# Designing a nanobody against a Hyphomicrobium PepSY domain protein

The target is a PepSY domain-containing protein from an unclassified Hyphomicrobium; the sequence shown may be just one domain of it. The binding site lies mostly on beta strands, bordered by loops and a helical stretch.

Target sequence: MHPLFKAFIVAGLAGVLPGPSAADTPSGLADLAGVKGRDGESELLARGYTFHHGAEAKNGKITVWWNGVTQSCVEVLTQDGRYAAITTAPVKECEGDPR

Starting nanobody (VHH, 126 residues): QVQLQESGGGLVQAGGSLTLSCAVSGLTDSLDAMGWFRQAPGKEREFVAAISWSDGSTYYTDSVKGRFTISRDNAKNTVFLQMNSLKPEDTAVYYCAAGSYFGAGLAGYEQIYNYWGQGTQVTVSS

Co-folded model of the target and the binder:
């Protein structure tokens, strides 16, 4: 049993309001921030993630990835060909039919 | 083409309330994310709240939790922001935004919102 409640955003104490940010990024994926999209996809696959689905974003795309070993769902915003944000998504985002 | 029209802004004393509305029209079938952003003078535009059309999930920035409520009326294609316990720090131009993807971790990123309204001014006097 983990005593972790909903993630409380510690960054809200800093006086600059980060959006959903690196504080929401899984620690094992923080090194992928800013990488080229193809390199990021290769690394996600190598780390056990499988592609679930995608969506369009302004000047970019959103991709959603599932890791069955860690039971983790992540969503990635790509802008101008680079990973602009990597965030944990609720598991329900990775449930249902992929693609 | 999607068009967004905000209304409901104005001048209010601290502690007061306002309701903002965002009427959504045009080719709305692919929309899922609706959000409110705000921009105070001299500051970058910041996320306030978002709601999913499809399942009603909501997300808020920390400084408005417990004071602001985002809601939707799917029959009227309208999104609302109820703002209670207003503070001078809430003074800003408020923008409605819409996009095709709702994700909790990405809801605060402007880039997921493809369509934007013109903004409505909210001024909270002390």
């Amino acid at each position: 049993m983990h005593p972790l409640f909903k993630a409380f955003i510690v960054a809200g104490l800093a006086g600059v309001l980060p959006g959903p940010s690196a504080a929401d990024t899984p620690s094992g994926l923080a090194d992928l921030a800013g990488v080229k999209g193809r390199d990021g996809e290769s690394e996600l696959l190598a780390r056990g993630y499988t592609f679930h689905h995608g969506a369009e974003a302004k000047n970019g795309k959103i991709t959603v990835w599932w890791n069955g070993v860690t039971q983790s769902c992540v969503e990635v915003l790509t802008q101008d060909g680079r990973y602009a944000a990597i965030t944990t998504a609720p598991v329900k985002e990775c449930e249902g039919d992929p693609r | 083409q999607v068009q967004l029209q905000e209304s409901g802004g104005g001048l209010v004393q601290a502690g007061g309330s306002l309701t903002l509305s965002c009427a959504v029209s045009g080719l709305t079938d692919s929309l899922d994310a609706m959000g409110w952003f705000r921009q105070a003078p001299g500051k970058e535009r910041e996320f306030v709240a978002a709601i999913s059309w499809s399942d009603g999930s909501t997300y808020y920035t920390d400084s408005v939790k417990g004071r602001f409520t985002i809601s939707r009326d799917n029959a009227k294609n309208t999104v609302f922001l109820q703002m209670n316990s207003l503070k001078p720090e809430d003074t800003a131009v408020y923008y409605c935004a819409a996009g095709s993807y709702f994700g909790a971790g990405l809801a605060g990123y402007e880039q997921i919102y493809n369509y934007w309204g013109q903004g409505t001014q909210v001024t909270v006097s002390s």

Numbering runs sequentially along each chain rather than following an antibody scheme. All structures and binding outcomes here are computed predictions, not measurements.

At the start, the binder works mainly through its CDR3 loop. Its Tyr101, Leu106 and Ile112 gather around target Ile62, while Tyr109 rests on target Pro20, Leu77 and Ala85. From CDR2, binder Asp55 forms a salt bridge with target Lys92.

Each design mutates the current lead, meaning the best binder so far, and is compared with it. Mutations carry forward only when a design becomes the lead.

## Design 1: Gly108Leu

Binder Gly108, in CDR3, has no steady contact with the target. True or false: Gly108Leu strengthens predicted binding.

Prediction: False; modelled binding is essentially unchanged, and the starting design remains the lead. The pose shifts, and the leucine only grazes target Pro20 and Ser21, probably burying too little surface to matter.

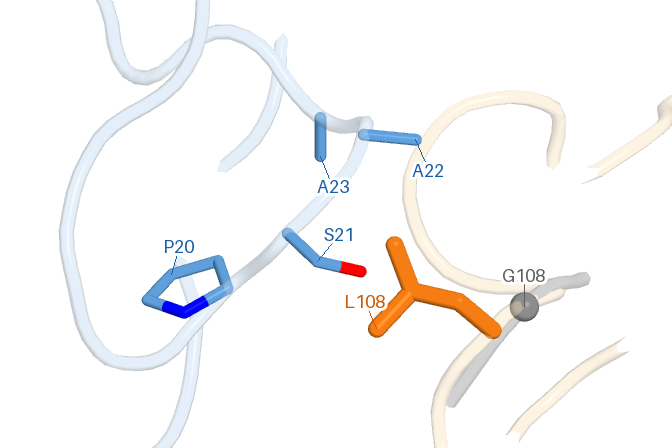
Gly108Leu near target Pro20, Ser21, Ala22 and Ala23, with the old side chain gray, the new one orange and target residues blue. Only one of the repeated predictions is pictured each time, with dashes for its possible hydrogen bonds; the text goes by what most predictions agree on, which may be fewer bonds.

## Design 2: Ser100Gly + Asn114Leu

In CDR3, binder Ser100 brushes target Glu56, and Asn114 lightly touches target Ala57 and Lys58. After Ser100Gly + Asn114Leu, does predicted binding go down?

Prediction: No, it goes up greatly, and this design becomes the lead. The pose shifts, Gly100 makes no steady contact, and Leu114 packs against target Glu56 and Ala57. Leucine plausibly covers their nonpolar atoms better than asparagine, while glycine may let the loop settle. Neither mutation can be credited alone.

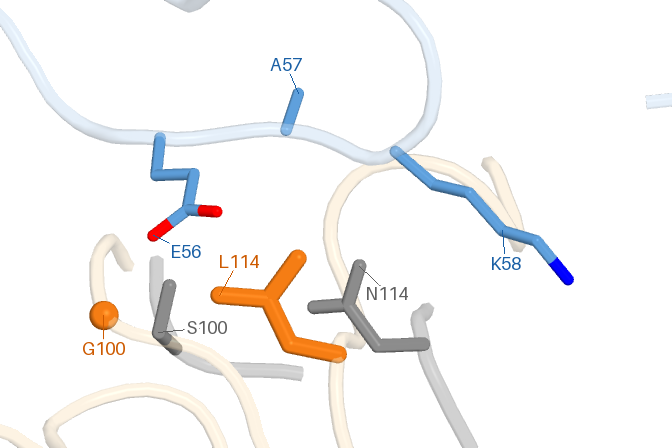
Ser100Gly + Asn114Leu with target Glu56, Ala57 and Lys58.

## Design 3: Ile112Leu

Binder Ile112, in CDR3, packs against target Ile62. Does Ile112Leu improve predicted affinity?

Prediction: No, computed affinity drops. Leucine still packs against target Ile62, so the contacts do not explain the loss. One possibility is that a side chain branching at the beta carbon, next to the backbone, fits better here.

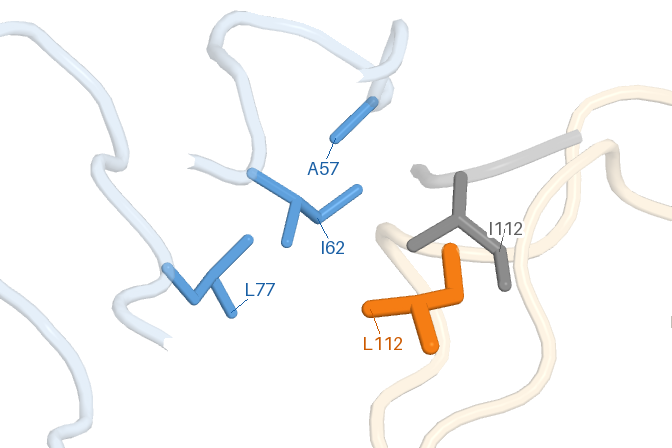
Ile112Leu with target Ala57, Ile62 and Leu77.

## Design 4: Gly103Glu

Binder Gly103, in CDR3, just reaches target Glu75. True or false: Gly103Glu strengthens predicted binding.

Prediction: False; modelled binding gets much weaker, and no reliable pose emerges. Glutamate would bring both bulk and negative charge close to the acidic target Glu75, and either could disrupt the fit.

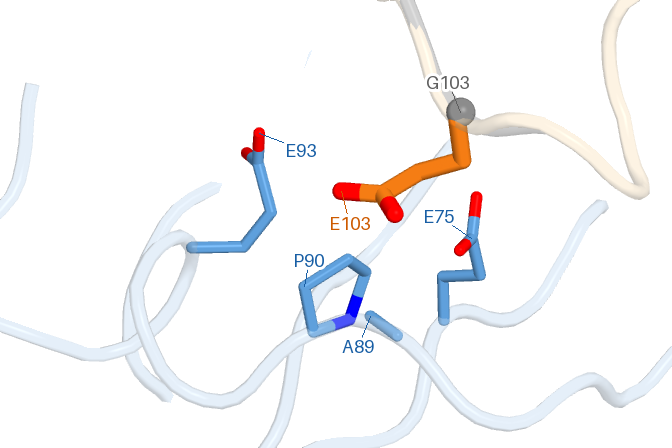
Gly103Glu laid onto the lead's pose, with target Glu75, Ala89, Pro90 and Glu93.

## Design 5: Gly100Glu + Gln111Ile

In CDR3, binder Gly100 has no steady contact. Gln111 packs against target Gln79 and makes a backbone-to-backbone hydrogen bond with target Lys58. After Gly100Glu + Gln111Ile, does predicted binding go down?

Prediction: Yes, it falls sharply, and the binder's placement becomes uncertain. Glu100 might repel target Glu56, or isoleucine might suit the polar target Gln79 poorly. The two effects cannot be separated.

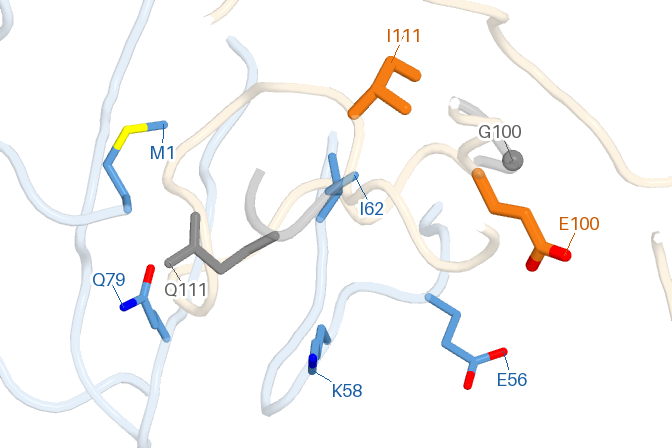
Gly100Glu + Gln111Ile laid onto the lead's pose, with target Met1, Glu56, Lys58, Ile62 and Gln79.

## Design 6: Ile112Arg

Binder Ile112 rests on target Ile62, as before. Does Ile112Arg improve predicted affinity?

Prediction: No, expected affinity drops steeply, with no dependable pose. Arginine is long and charged, probably a poor match for a hydrophobic spot where even leucine falls short.

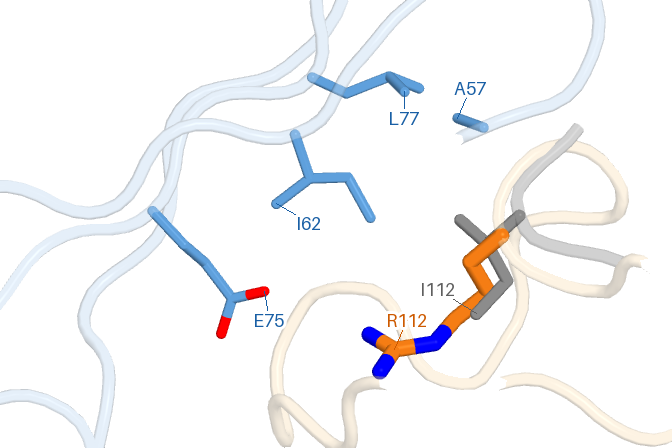
Ile112Arg with target Ala57, Ile62, Glu75 and Leu77.

## Design 7: Gly105Glu

In the current lead, binder Gly105 of CDR3 grazes target Thr87. True or false: Gly105Glu strengthens predicted binding.

Prediction: False; computed binding gets far weaker, and the complex cannot be modelled confidently. The loop may pass too close to the target to admit a side chain, or it may need a backbone shape that glycine adopts most easily.

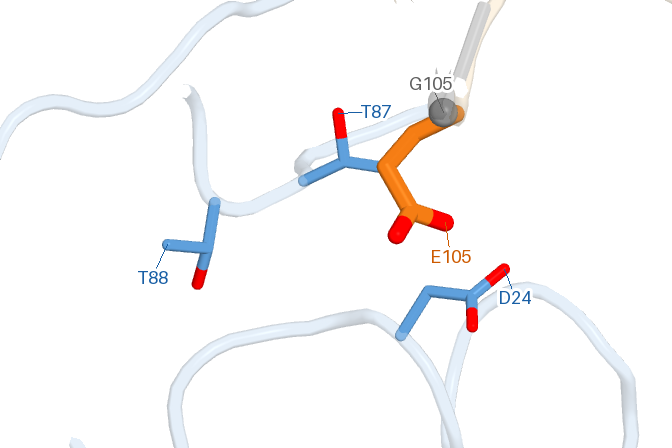
Gly105Glu laid onto the lead's pose, with target Asp24, Thr87 and Thr88.

## Design 8: Tyr101Phe + Leu106Gly

In CDR3, binder Tyr101 packs against target Ala55, Ile62, Val64 and Glu75, and hydrogen-bonds to that glutamate. Binder Leu106 lies against target Ile62, Glu75 and Leu77. After Tyr101Phe + Leu106Gly, does predicted binding go down?

Prediction: Yes, it goes down heavily, leaving no trustworthy pose. Phenylalanine lacks tyrosine's hydrogen-bonding hydroxyl, and glycine removes leucine's entire side chain. Both losses probably undermine the center of the interface, though their shares are unknown.

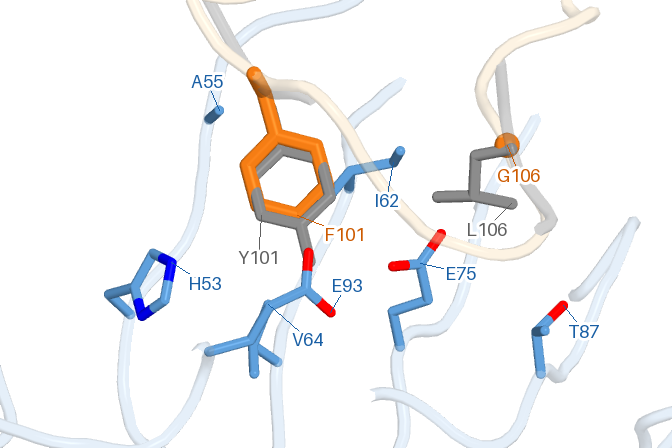
Tyr101Phe + Leu106Gly with target His53, Ala55, Ile62, Val64, Glu75, Thr87 and Glu93.

## Design 9: Gly105Ala

Binder Gly105 makes only glancing contact with target Thr87. Does Gly105Ala improve predicted affinity?

Prediction: No, modelled affinity drops by a wide margin. Alanine does pack against target Thr87, so an added contact is not necessarily a gain. That a single methyl group costs so much suggests this position needs glycine's smallness or backbone freedom.

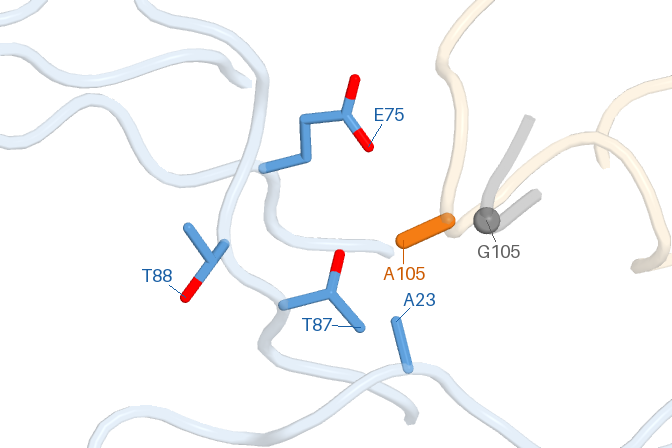
Gly105Ala with target Ala23, Glu75, Thr87 and Thr88.

## Design 10: Leu114Glu

Binder Leu114, in CDR3, covers target Glu56 and Ala57. True or false: Leu114Glu strengthens predicted binding.

Prediction: False; expected binding gets much weaker, and the pose is unresolved. The mutation likely sacrifices nonpolar packing while setting a negative charge beside target Glu56.

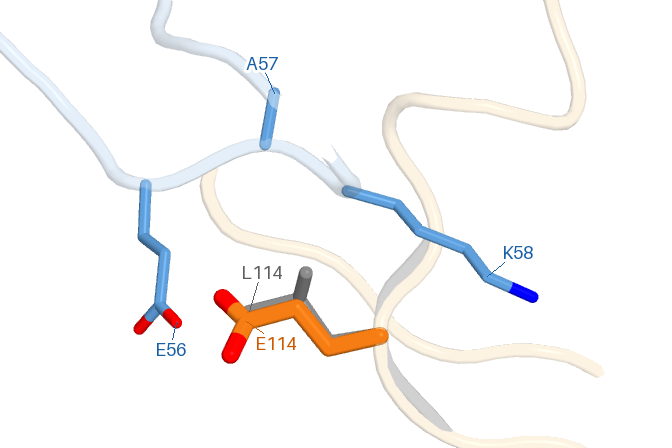
Leu114Glu laid onto the lead's pose, with target Glu56, Ala57 and Lys58.

## Design 11: Gly103Lys + Gly105Leu

Binder Gly103 and Gly105 lightly touch target Glu75 and Thr87, respectively. After Gly103Lys + Gly105Leu, does predicted binding go down?

Prediction: Yes, it plunges, and no convincing pose is found. Lysine could in principle pair with target Glu75, but position 105 does not tolerate even alanine. Leu105 could therefore explain the loss by itself, leaving lysine's effect unknown.

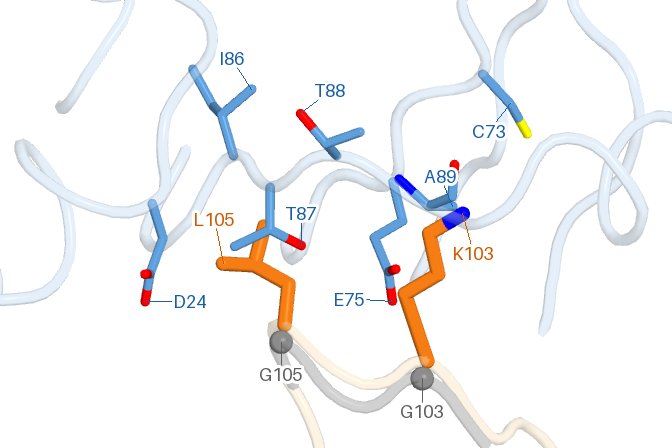
Gly103Lys + Gly105Leu laid onto the lead's pose, with target Asp24, Cys73, Glu75, Ile86, Thr87, Thr88 and Ala89.

## Design 12: Gly103Leu + Leu114Met

Binder Gly103 skims target Glu75, while Leu114 packs against target Glu56 and Ala57. Does Gly103Leu + Leu114Met improve predicted affinity?

Prediction: No, computed affinity drops severely, and the binder has no reliable placement. Leucine may crowd target Glu75 without offering it a polar partner, and flexible methionine may pack less neatly at 114. Either could be responsible.

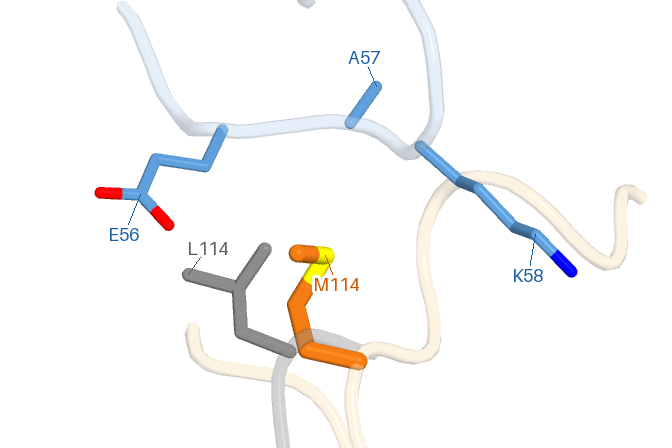
Leu114Met with target Glu56, Ala57 and Lys58.

## Design 13: Gly103Asp

Binder Gly103 again starts in faint contact with target Glu75. True or false: Gly103Asp strengthens predicted binding.

Prediction: False; modelled binding gets far weaker, with the pose in doubt. Shortening the acid from glutamate to aspartate brings no rescue, which points to charge repulsion from target Glu75, although crowding may also contribute.

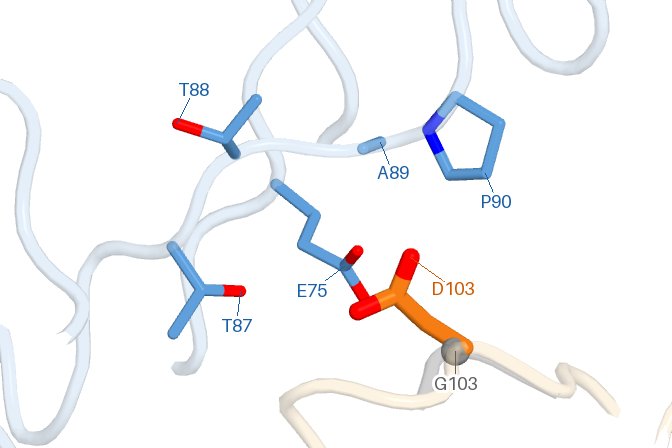
Gly103Asp laid onto the lead's pose, with target Glu75, Thr87, Thr88, Ala89 and Pro90.

## Design 14: Gly108Leu

Binder Gly108 still has no steady contact in the current lead, which carries Gly100 and Leu114. After Gly108Leu in this background, does predicted binding go down?

Prediction: No, it goes up, giving a new lead. Leu108 packs against the nonpolar ring of target Pro20. Binder Tyr101 also gains packing with target Glu93, and Tyr109 a hydrogen bond to target Ser21. The same mutation is neutral in Design 1, so the pose adopted in Design 2 presumably positions the leucine better.

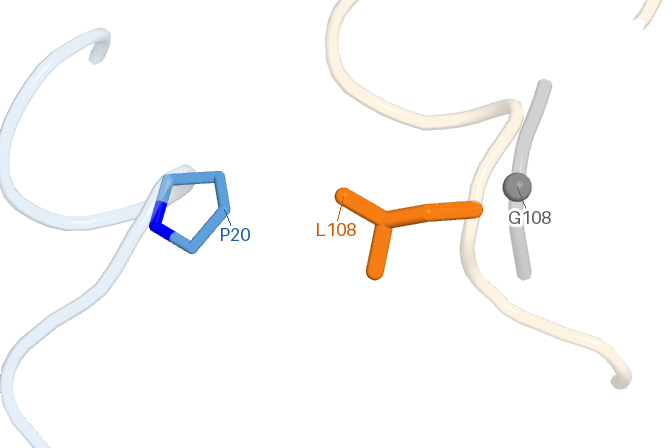
Gly108Leu with target Pro20.

## Design 15: Trp53Arg + Leu114Ile

Binder Trp53, in CDR2, makes no steady contact, and Leu114 rests on target Glu56 and Ala57. Does Trp53Arg + Leu114Ile improve predicted affinity?

Prediction: No, expected affinity drops greatly. Arg53 finds no steady partner, Ile114 keeps target Glu56 but loses Ala57, and binder Tyr101 loses its packing with target Ala55. Isoleucine's shape may fit less well, or the tryptophan may have supported the binder's loops; the design cannot distinguish these.

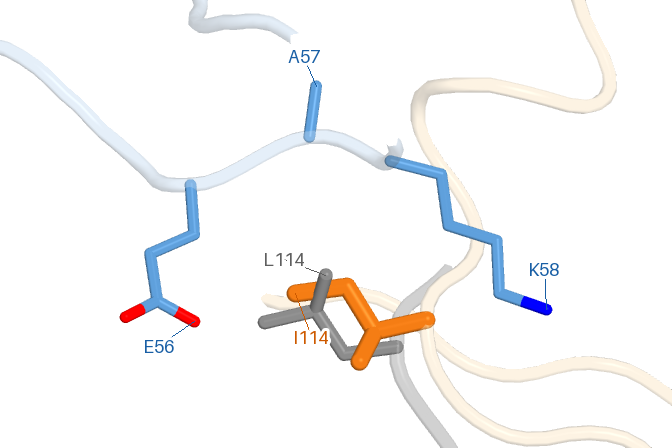
Leu114Ile with target Glu56, Ala57 and Lys58.

## Design 16: Gly103Ser + Ile112Val

Binder Gly103 brushes target Glu75, and Ile112 packs against target Ile62. True or false: Gly103Ser + Ile112Val strengthens predicted binding.

Prediction: True, computed binding improves, and this design takes the lead. Ser103 hydrogen-bonds to target Glu75, while Val112 only grazes target Ile62, and binder Tyr109 loses its bond to target Ser21. A small, uncharged hydroxyl plausibly suits a spot where larger or acidic residues fare badly, and valine preserves isoleucine's beta branch. Neither mutation is tested alone.

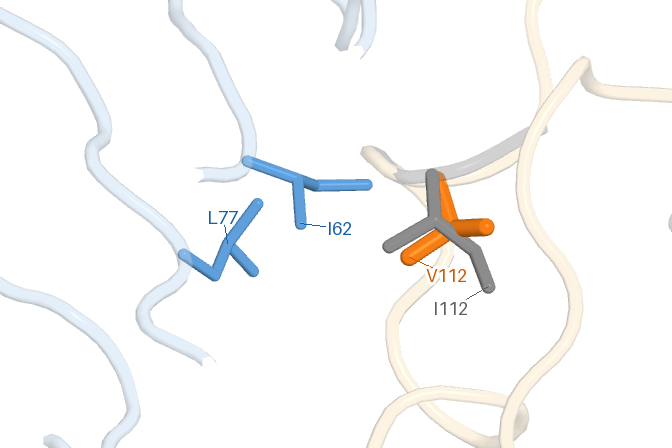
Ile112Val with target Ile62 and Leu77.

## Design 17: Ala104Pro

Binder Ala104, in CDR3, packs against target Pro90 in the starting design but has no steady contact in the current lead. After Ala104Pro, does predicted binding go down?

Prediction: No, it rises, and this design becomes the lead. The pose shifts, and Pro104 just touches target Pro90. So light a contact hardly explains the gain; proline may instead stiffen the loop in a favorable shape.

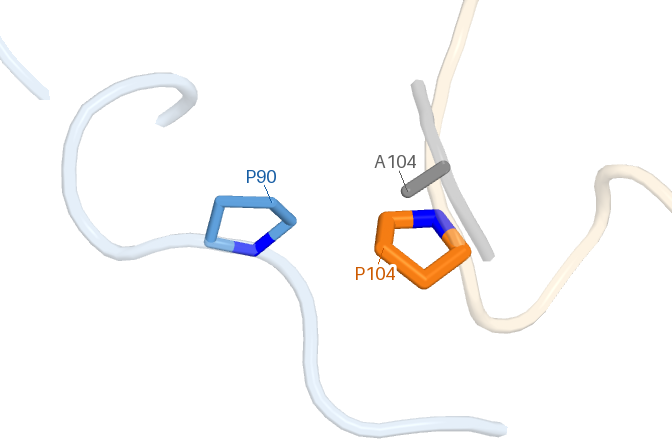
Ala104Pro with target Pro90.

## The best design

Design 17 is the best overall, with a confidently modelled interface and far better predicted binding than the start. It carries Ser100Gly + Gly103Ser + Ala104Pro + Gly108Leu + Ile112Val + Asn114Leu, all in CDR3.

Final sequence: QVQLQESGGGLVQAGGSLTLSCAVSGLTDSLDAMGWFRQAPGKEREFVAAISWSDGSTYYTDSVKGRFTISRDNAKNTVFLQMNSLKPEDTAVYYCAAGGYFSPGLALYEQVYLYWGQGTQVTVSS

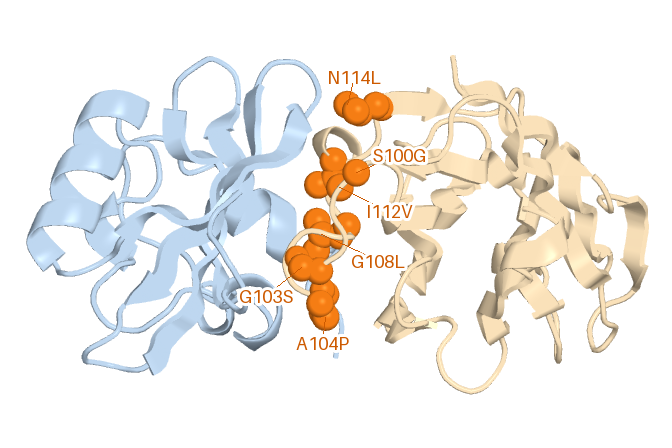
The final complex, with the target pale blue, the binder pale orange and side chains that differ from the start as orange spheres.

## What this target wants from a binder

The predictions favor hydrophobic packing on the target's strands, combined with neutral hydrogen-bond donors for target Glu75. Binder Tyr101 supplies both, bonding to that glutamate and packing against target Ala55, Ile62, Val64 and Glu93. Binder Leu106 covers target Ile62 and Leu77, and Tyr109 covers target Leu77 and Ala85. Position 112 appears to prefer a beta-branched isoleucine or valine, and Val112 packs against target Ile62 in the final model.

Around this core, the models favor binder Leu114 on target Glu56 and Ala57, and small, polar Ser103 beside target Glu75. Binder Gln111 hydrogen-bonds to target Gln79 and the Lys58 backbone, and Asp55 keeps its salt bridge with target Lys92, though neither is tested alone. Within the loop, the predictions favor Gly105 and Pro104. Leu108 helps once Gly100 and Leu114 are present, although its packing with target Pro20 is not among the final model's main contacts.

The predictions argue against acidic residues at binder positions 103 and 114, replacing Gly105, leucine or arginine at 112, and trimming Tyr101 and Leu106 together.